Designing a nanobody against a MarR-type protein

The target is a MarR-type helix-turn-helix protein from Sphingomonadales, possibly one domain of a longer chain.

Target sequence: MEKKDDSQVASDQVEILVDLLKVATKIGRPMRDGVADPEDVSVTELRILLALGGEGALAGIDLAELMAMQPMNVSRALNSLEALGLVELTDNENNRRRKPYQLSKAGRTKFKKMNERMSEVATFVFGKLNQSELRQVDKILRKIEGRLNEWESPPELQHVPRA

The binder is a nanobody of 117 residues, numbered sequentially along the chain rather than by an antibody scheme.

Starting sequence: DVQLVESGGGVVQPGGSLRLSCVASGYTFFFPEMGWYRQAPGKEREKVAHIYFFTSTEYADSAKGRFTISRDESKNTVYLQMNSLRPEDTAAYYCRARTWFLRKEYWGQGTLVTVSS

Computed backbone of the complex, before any changes:
């Protein structure tokens, strides 16, 4: 097993971080071309439909947090999706500031079609990986995500969201 | 608010069949991941079958060829058809569902399956 000093390990980690950012960016085009555009939704709308289909009813503030999206962009996309008849407010009127949205019947149909298209994109993106590699990618991504969930911004760098 | 309710368990002879059902309520559309687990007395809970999204399925080795998982989206229901039952299939069977991004887990109360002569 290869041992490296702390300076070399940090350099390798930066290179891997850059590679992760590049892959995340490059996946955007197949998702737009292969999923969003054929279903006549924007990428922001696609992300909201995926969150509601994958999690169930969510309020706009919870969507913004879950998907790491600006609240204003989420609000505009929800308005657009509601106008298209793809999402709807839930019957829970008791929490007027945090009314959850859910997929409508048409939204569930759209979500199923999007999921089928996503399966085709995933087959292309992961098509050169064997089962062992897929399991390792999943394991590694879960580890990284778990670590990211522990992130606390330093006080001098914290972004103060609009009120 | 989310509830999973299993039914269809019972007593059956070896070689027999049972169909388990799991109805989801309090969720406005289907879970992207649902499955069946079982726990025999004194043993660890183990996976039996999963269904992902709409059609992708996965089975434990002990279930392959004998059990079939399926779902009915319109009824928010997942099924486990169990054929050629053996005494070692005797267990409490539990329905499980999981959300996609937050990975929230929901479990049913269980339904007992007994396979005996």
């Amino acid at each position: 097993m290869e041992k490296k000093d702390d300076s070399q390990v940090a350099s390798d980690q930066v290179e891997i971080l850059v590679d992760l950012l590049k892959v995340a960016t490059k996946i955007g085009r197949p998702m737009r071309d292969g999923v969003a555009d054929p279903e006549d939704v924007s990428v922001t709308e696609l992300r909201i439909l995926l969150a509601l289909g994958g999690e169930g009813a969510l309020a706009g503030i919870d969507l913004a947090e879950l998907m790491a999206m600006q609240p204003m962009n989420v609000s505009r996309a929800l308005n657009s999706l509601e106008a298209l008849g793809l999402v709807e407010l839930t019957d829970n009127e008791n929490n007027r500031r945090r009314k959850p949205y859910q997929l409508s019947k048409a939204g569930r149909t759209k979500f199923k079609k999007m999921n089928e298209r996503m399966s085709e994109v995933a087959t292309f993106v992961f098509g050169k990986l064997n089962q062992s590699e897929l399991r390792q990618v999943d394991k590694i991504l879960r580890k990284i995500e778990g670590r990211l969930n522990e992130w606390e911004s330093p006080p001098e760098l914290q972004h103060v969201p609009r009120a | 608010d989310v509830q999973l309710v299993e039914s269809g368990g019972g007593v059956v002879q070896p070689g027999g069949s049972l169909r388990l059902s799991c109805v989801a309520s309090g969720y406005t559309f289907f879970f992207p991941e649902m499955g069946w687990y079982r726990q025999a007395p004194g043993k660890e809970r183990e996976k039996v079958a999963h269904i992902y999204f709409f059609t992708s399925t996965e089975y434990a080795d002990s279930a392959k060829g004998r059990f079939t998982i399926s779902r009915d989206e319109s009824k928010n229901t997942v099924y486990l058809q169990m054929n050629s039952l053996r005494p070692e299939d005797t267990a409490a069977y539990y329905c499980r569902a999981r959300t996609w991004f937050l990975r929230k887990e929901y479990w049913g109360q269980g339904t007992l399956v007994t396979v005996s002569s």

The site on the target is mostly helical, taking in L50 to E55, L66, M67, R108, F111, K112, N115, S119 and R142, along with loop residue G56 and strand residues Q102 and L103. Every structure and outcome here comes from computation, and nothing is measured in an assay. Each round makes substitutions in the baseline, the best binder so far, and is judged against it.

Round 1. Is F30L/F54I/F101V/R103D likely to hurt the interaction with the target? Prediction: yes, badly. The model cannot place this variant with confidence, so there are no new contacts to read. In the baseline, the binder's F101 in CDR3 rests against target L50, A51, E55, L66 and M67, a largely hydrophobic patch that valine may be too short to cover. Two other rings and a charge change too, so no single substitution can take the blame.

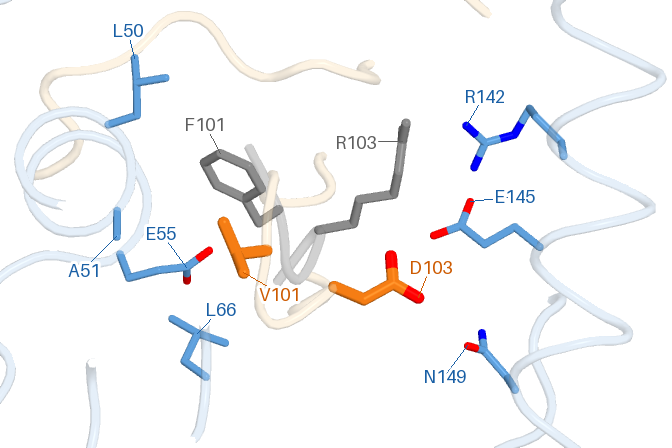
F101V and R103D near target L50, A51, E55, L66 and R142, with old side chains gray, new ones orange and target residues blue. Dashes in these pictures mark polar contacts in a single prediction; only those that persist from model to model count as bonds in the text.

Round 2. Tighter or looser binding after F53Y? Prediction: neither, really. This CDR2 residue lies against target N115 as either phenylalanine or tyrosine. The ring is preserved, and the added hydroxyl seems to bring little benefit or cost. The baseline keeps F53.

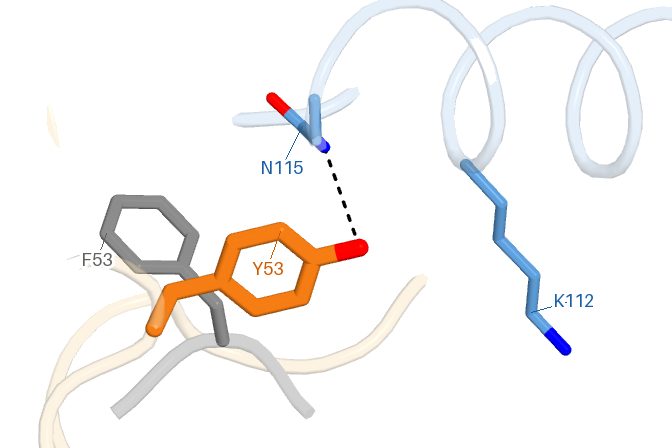
F53Y beside target K112 and N115.

Round 3. Is Y27R/F29Y/P32I/R98L an upgrade over the baseline for binding? Prediction: yes, it is an upgrade, and all four substitutions carry forward. The changed residues' own contacts do not explain it. In CDR1, position 27 gives up target G56 and position 32 gives up target G54, while position 29 goes from resting on target R108 to grazing it and G53. Position 98 in CDR3 has no stable contact before or after.

The binder's unchanged F30, however, which only brushed target G53, now makes a backbone hydrogen bond with it and lies against target F111 and K112. The substitutions may let CDR1 settle differently, though none can be credited alone.

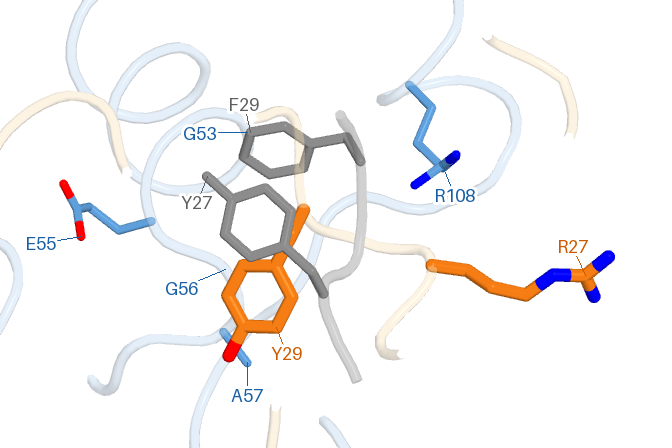
Y27R and F29Y near target G53, E55, G56 and R108, with the old binder laid onto the new pose.

Round 4. Does R27Y/Y29L/F30E/T99S reduce the binder's affinity for the target? Prediction: yes, affinity seems to decrease, and the baseline stays. Yet several contacts appear. The binder's Y27 reaches target G56, A57 and Q102, hydrogen bonding to the last, and its L29 meets target G53, R108 and F111. At position 30, glutamate trades packing on target K112 for a hydrogen bond to target N115, while serine at 99 keeps threonine's hold on target E55. These contacts offer no clear cause, and they show that touching more of the target need not improve a design.

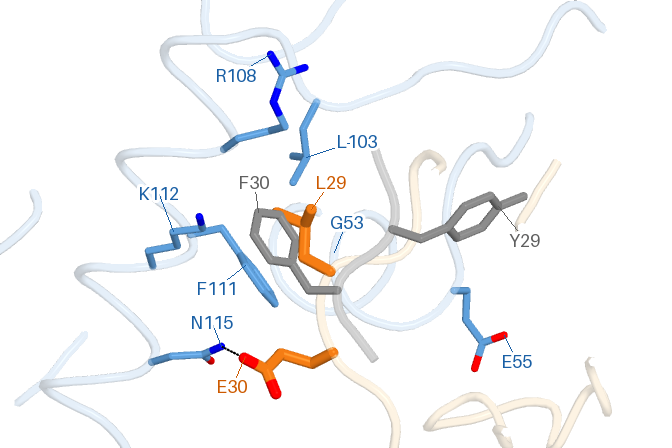
F30E and Y29L near target G53, R108, F111, K112 and N115.

Round 5. Does F101K improve, impair or maintain binding? Prediction: it likely impairs it severely, and the variant is dropped. No reliable pose emerges. This time the substitution stands alone, so the loss belongs to position 101. Lysine replaces a broad, nonpolar ring with a flexible, charged chain, probably a poor match for target L50, A51, L66 and M67 even with the acidic E55 nearby.

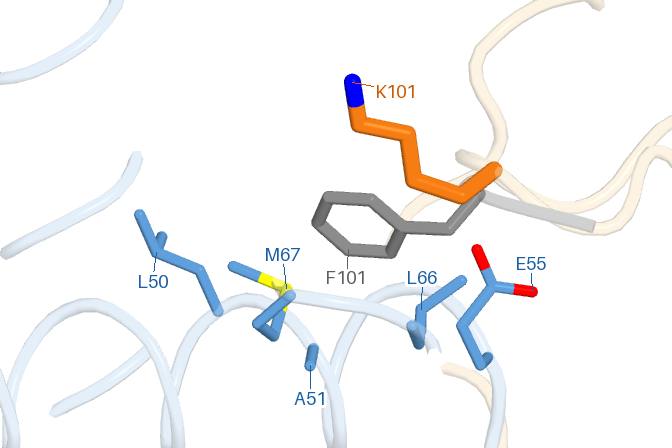
F101K at target L50, A51, E55, L66 and M67.

Round 6. Should we expect Y29N to hurt the interaction? Prediction: no, it probably stays the same. Tyrosine only skims target G53 and R108, whereas asparagine settles against target E55 and G56. Elsewhere, the binder's W100 loses contact with target M118. The tyrosine apparently contributes little that a small polar residue cannot match, and the baseline retains Y29.

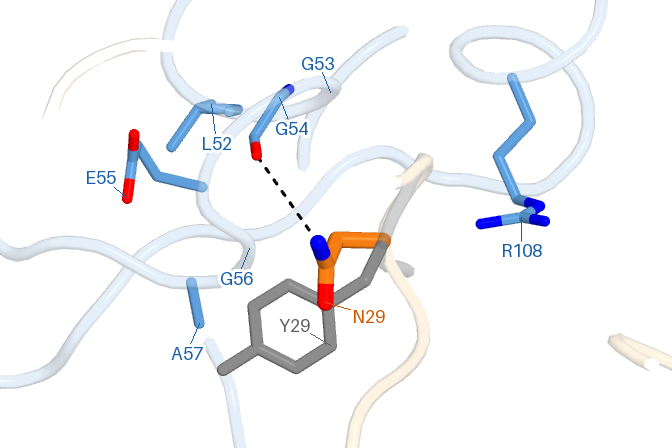
Y29N near target G53, E55, G56 and R108.

Round 7. Is binding tighter or looser after R27Y/F30E/F54D/L102T? Prediction: neither, so none of these carries forward. The binder's Y27 gains target G56, A57, T90 and Q102, and its E30 again exchanges target K112 for N115. Aspartate at 54 gives up the ring's contacts with target N115 and S119. Threonine at 102 loses target L66 but adds a hydrogen bond to target E55, while the binder's W100 loses its own bond to E55 and its contact with target M118.

Gains and losses may cancel. Since R27Y/F30E also appears in round 4, that pair does not always bring a decline.

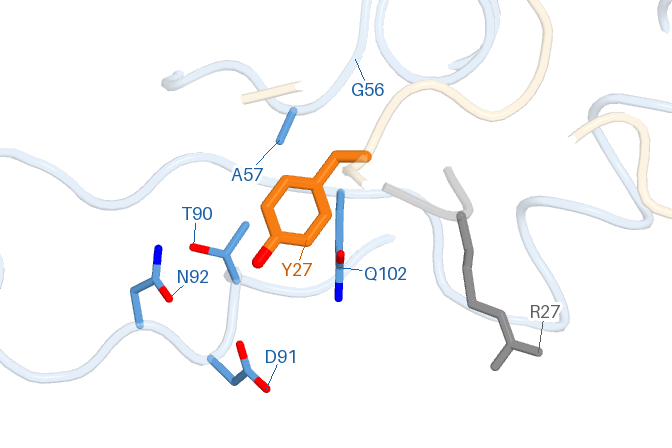
R27Y near target G56, A57, T90 and Q102, with the old binder laid onto the new pose.

Round 8. Is R103K an upgrade for binding? Prediction: no, it is a sideways move, and R103 stays. Both side chains put a positive CDR3 charge close to target R142, so the electrostatics presumably change little. The binder's W100 again loses target M118 without evident cost.

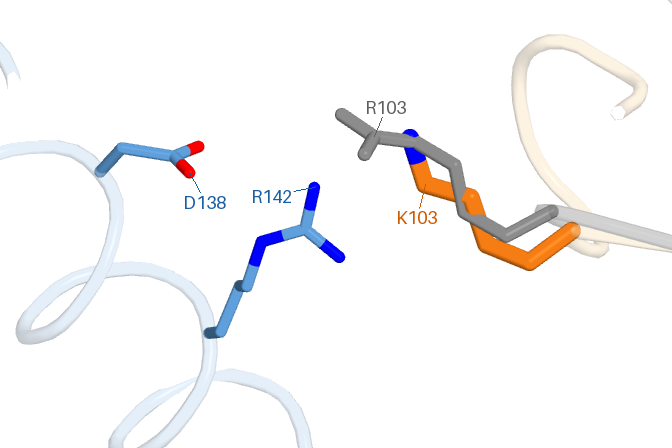
R103K near target D138 and R142.

Round 9. Does Y29F reduce affinity for the target? Prediction: no, affinity seems to increase, and this becomes the baseline. Where tyrosine made only glancing contact, phenylalanine lies against target G53, E55 and G56. Glycines leave the backbone exposed, offering a surface for a flat ring, and removing the hydroxyl may let this one sit closer. Asparagine reaches part of that surface without a gain, which suggests that the nonpolar ring matters. The improvement comes even though the binder's W100 loses target M118.

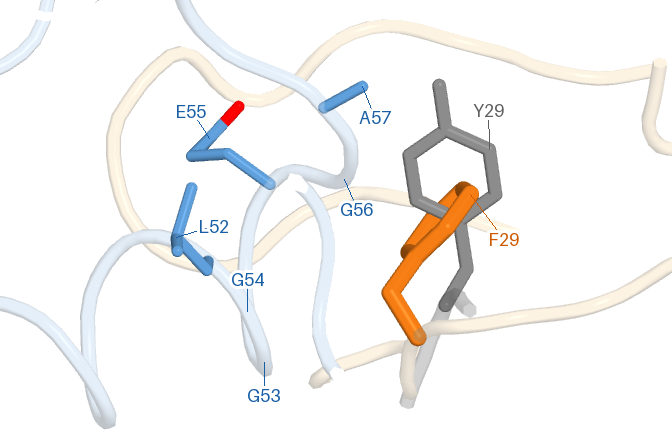
Y29F beside target G53, G54, E55 and G56.

Round 10. Would you expect F53L to improve, impair or maintain binding? Prediction: it likely impairs it greatly, so F53 stays. The binder's ring now rests on target F111 and N115, but leucine only brushes N115. A new contact between the binder's F54 and target S119 does not make up for it. With tyrosine tolerated in round 2, the position seems to need the reach and flat face of an aromatic ring.

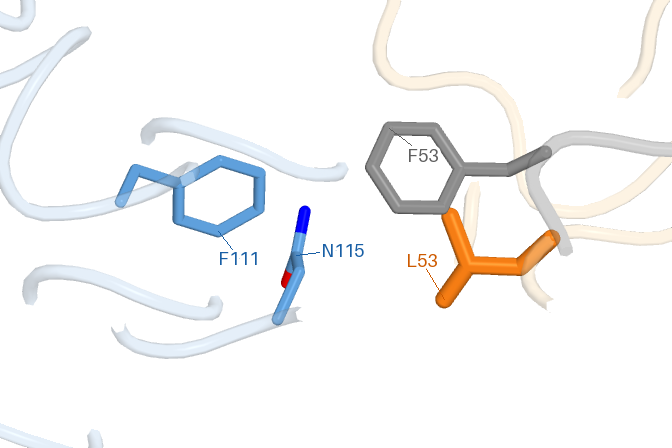
F53L beside target F111 and N115.

Round 11. Is W100I likely to hurt the interaction? Prediction: yes, a great deal, and W100 is kept. This CDR3 tryptophan packs against target G54 and F111, and its backbone hydrogen bonds to target G54 and E55. Isoleucine merely grazes G54 and E55. The pose moves, and although the binder's F31 picks up target F111, its T28 loses target Q102 and its F29 loses target G53 and E55. The large ring probably holds the loop where its backbone bonds can form.

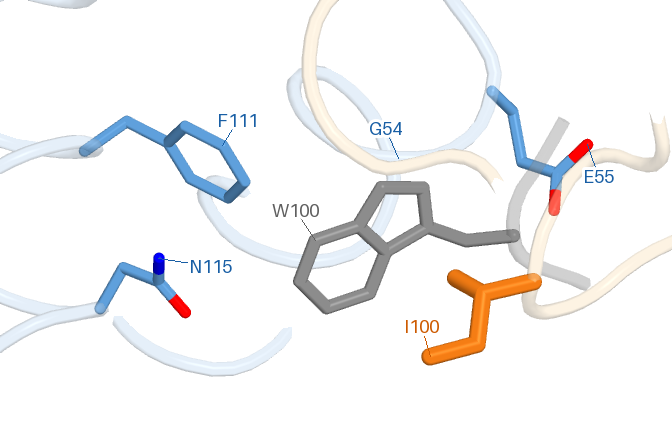
W100I near target G54, E55, F111 and N115.

Round 12. Tighter or looser with R103Y? Prediction: about the same, and the baseline is unchanged. Tyrosine replaces the like-charge pairing with a hydrogen bond to target R142. That looks favorable, but with lysine also making no difference, this contact seems to carry little weight.

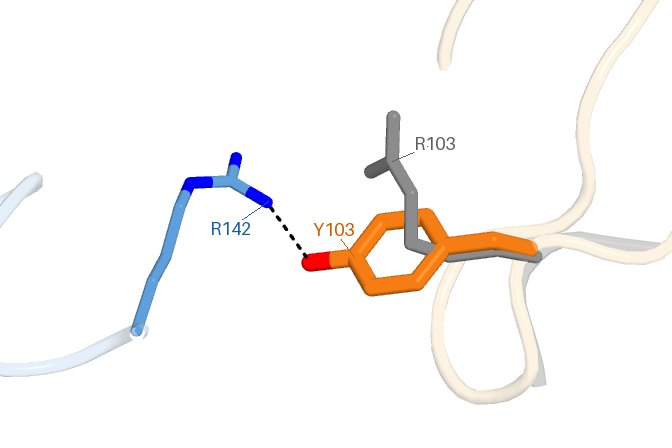
R103Y beside target R142.

Round 13. Is F29W/F54L/F101L/L102G an upgrade for binding? Prediction: no, it is a steep downgrade and is set aside. The model finds no dependable pose. The substitutions enlarge the ring on the target's glycines, remove a ring from target N115, and shrink both CDR3 residues that touch target L66. Glycine may also loosen the loop. All three variants lacking F101 lose their pose, but this one cannot separate the causes.

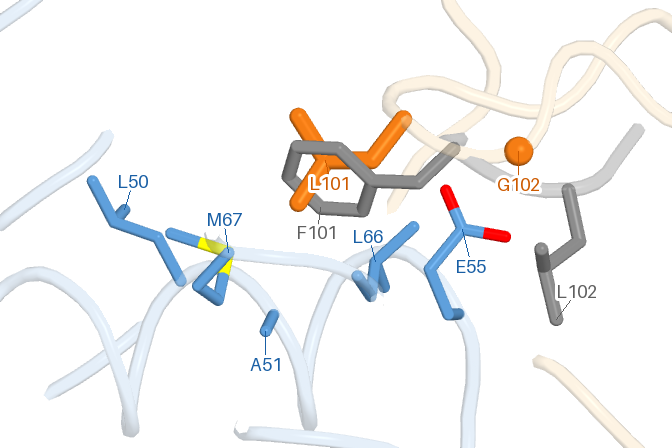
F101L and L102G near target L50, A51, E55, L66 and M67.

Round 14. Does T28V reduce affinity for the target? Prediction: yes, it seems to decrease, so T28 stays. Valine is about threonine's size, with a methyl in place of the hydroxyl, yet the pose shifts and this CDR1 residue moves from target Q102 to G54 and E55. The binder's F29 loses its packing on target G53, E55 and G56, gaining instead target L103 and a backbone bond to G53, while its R27 hydrogen bonds to target Q102. Threonine may help keep the neighboring ring in its better position.

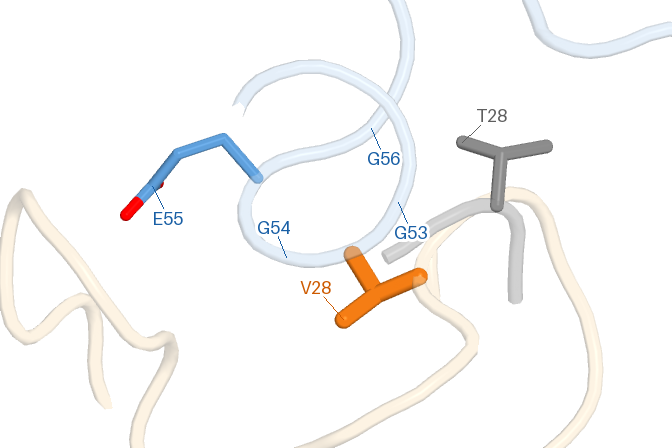
T28V near target G53, G54, E55 and G56, with the old binder laid onto the new pose.

Round 15. Does F29L improve, impair or maintain binding? Prediction: it likely impairs it, and F29 remains. Leucine only skims target G53, letting go of E55 and G56. The binder's F30 gains packing on target G53 and its W100 on target N115, but these do not compensate. A branched side chain probably covers this stretch of backbone less well than a flat ring.

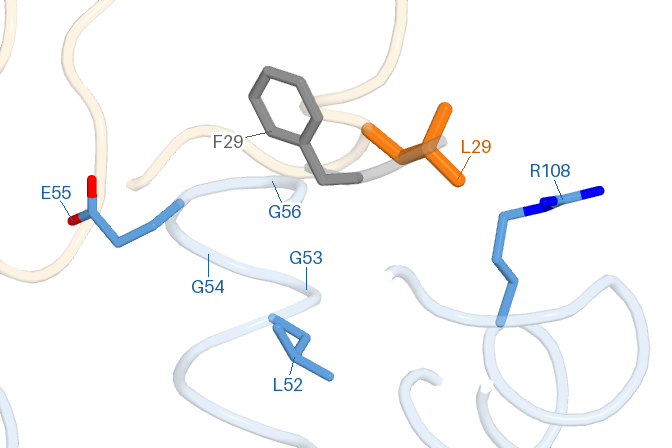
F29L near target G53, E55, G56 and R108.

Round 16. Is F29L/F53Y/F54N/K104R likely to hurt the interaction? Prediction: yes, severely, and the baseline holds. In a shifted pose, the binder's L29 moves to target R108, its Y53 trades target F111 and N115 for a hydrogen bond to S119, and its N54 has no stable partner. Position 104 in CDR3, previously out of contact, just brushes target E55. The binder also loses packing from T28 to target Q102, T99 to target E55 and F101 to target M67. F29L is unfavorable alone and may contribute, but the larger loss cannot be assigned to one substitution.

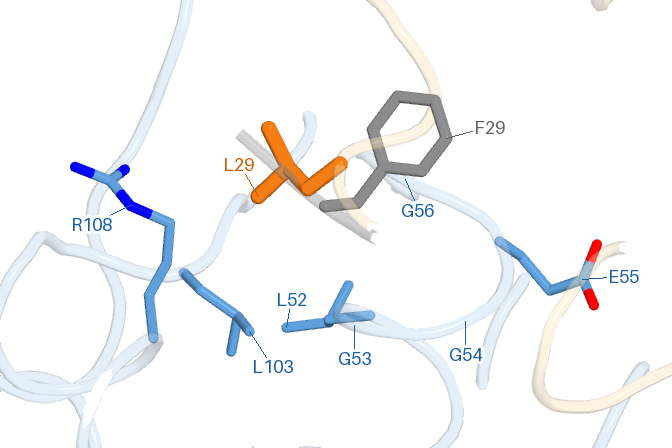
F29L near target G53, E55, G56, L103 and R108.

The best design overall comes from round 9. It has a confidently modelled interface and is predicted to bind far better than the start. Because position 29 returns to phenylalanine, its net change is Y27R/P32I/R98L, three substitutions with no stable target contact, which suggests that they act indirectly.

Final sequence: DVQLVESGGGVVQPGGSLRLSCVASGRTFFFIEMGWYRQAPGKEREKVAHIYFFTSTEYADSAKGRFTISRDESKNTVYLQMNSLRPEDTAAYYCRALTWFLRKEYWGQGTLVTVSS

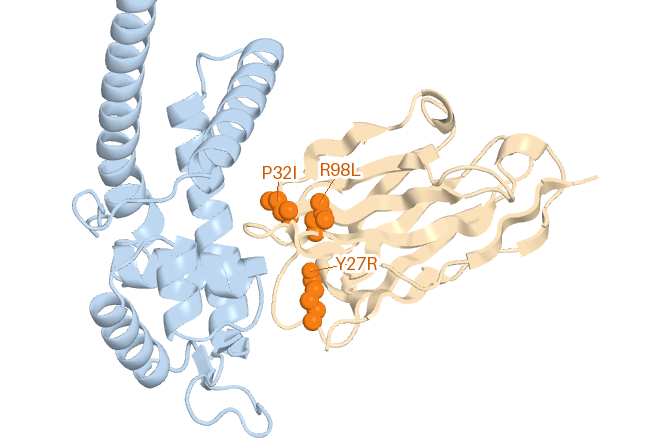
The whole final complex, with the target pale blue, the binder pale orange and side chains that differ from the start as orange spheres.

What does this target want from a binder? The predictions favor aromatic side chains gathered around the target's G53 to G56 segment and the helices beside it. In CDR3, they favor tryptophan at 100 against target G54 and F111, and phenylalanine at 101 on the patch of target L50, A51, L66 and M67, with binder residues 99 to 102 hydrogen bonding to target E55. In CDR2, they favor an aromatic ring at 53 beside target N115. In CDR1, they favor threonine at 28 and phenylalanine at 29, with the backbone of 30 bonded to target G53, on the R27/I32/L98 background.

Position 103 accepts arginine, lysine or tyrosine, and positions 30, 54 and 102 tolerate polar replacements in at least one combination. The predictions argue against branched aliphatic residues in place of the rings at 29, 53 and 100, against lysine at 101, and against valine at 28. They also caution against trusting an added contact or hydrogen bond as a sign of improvement.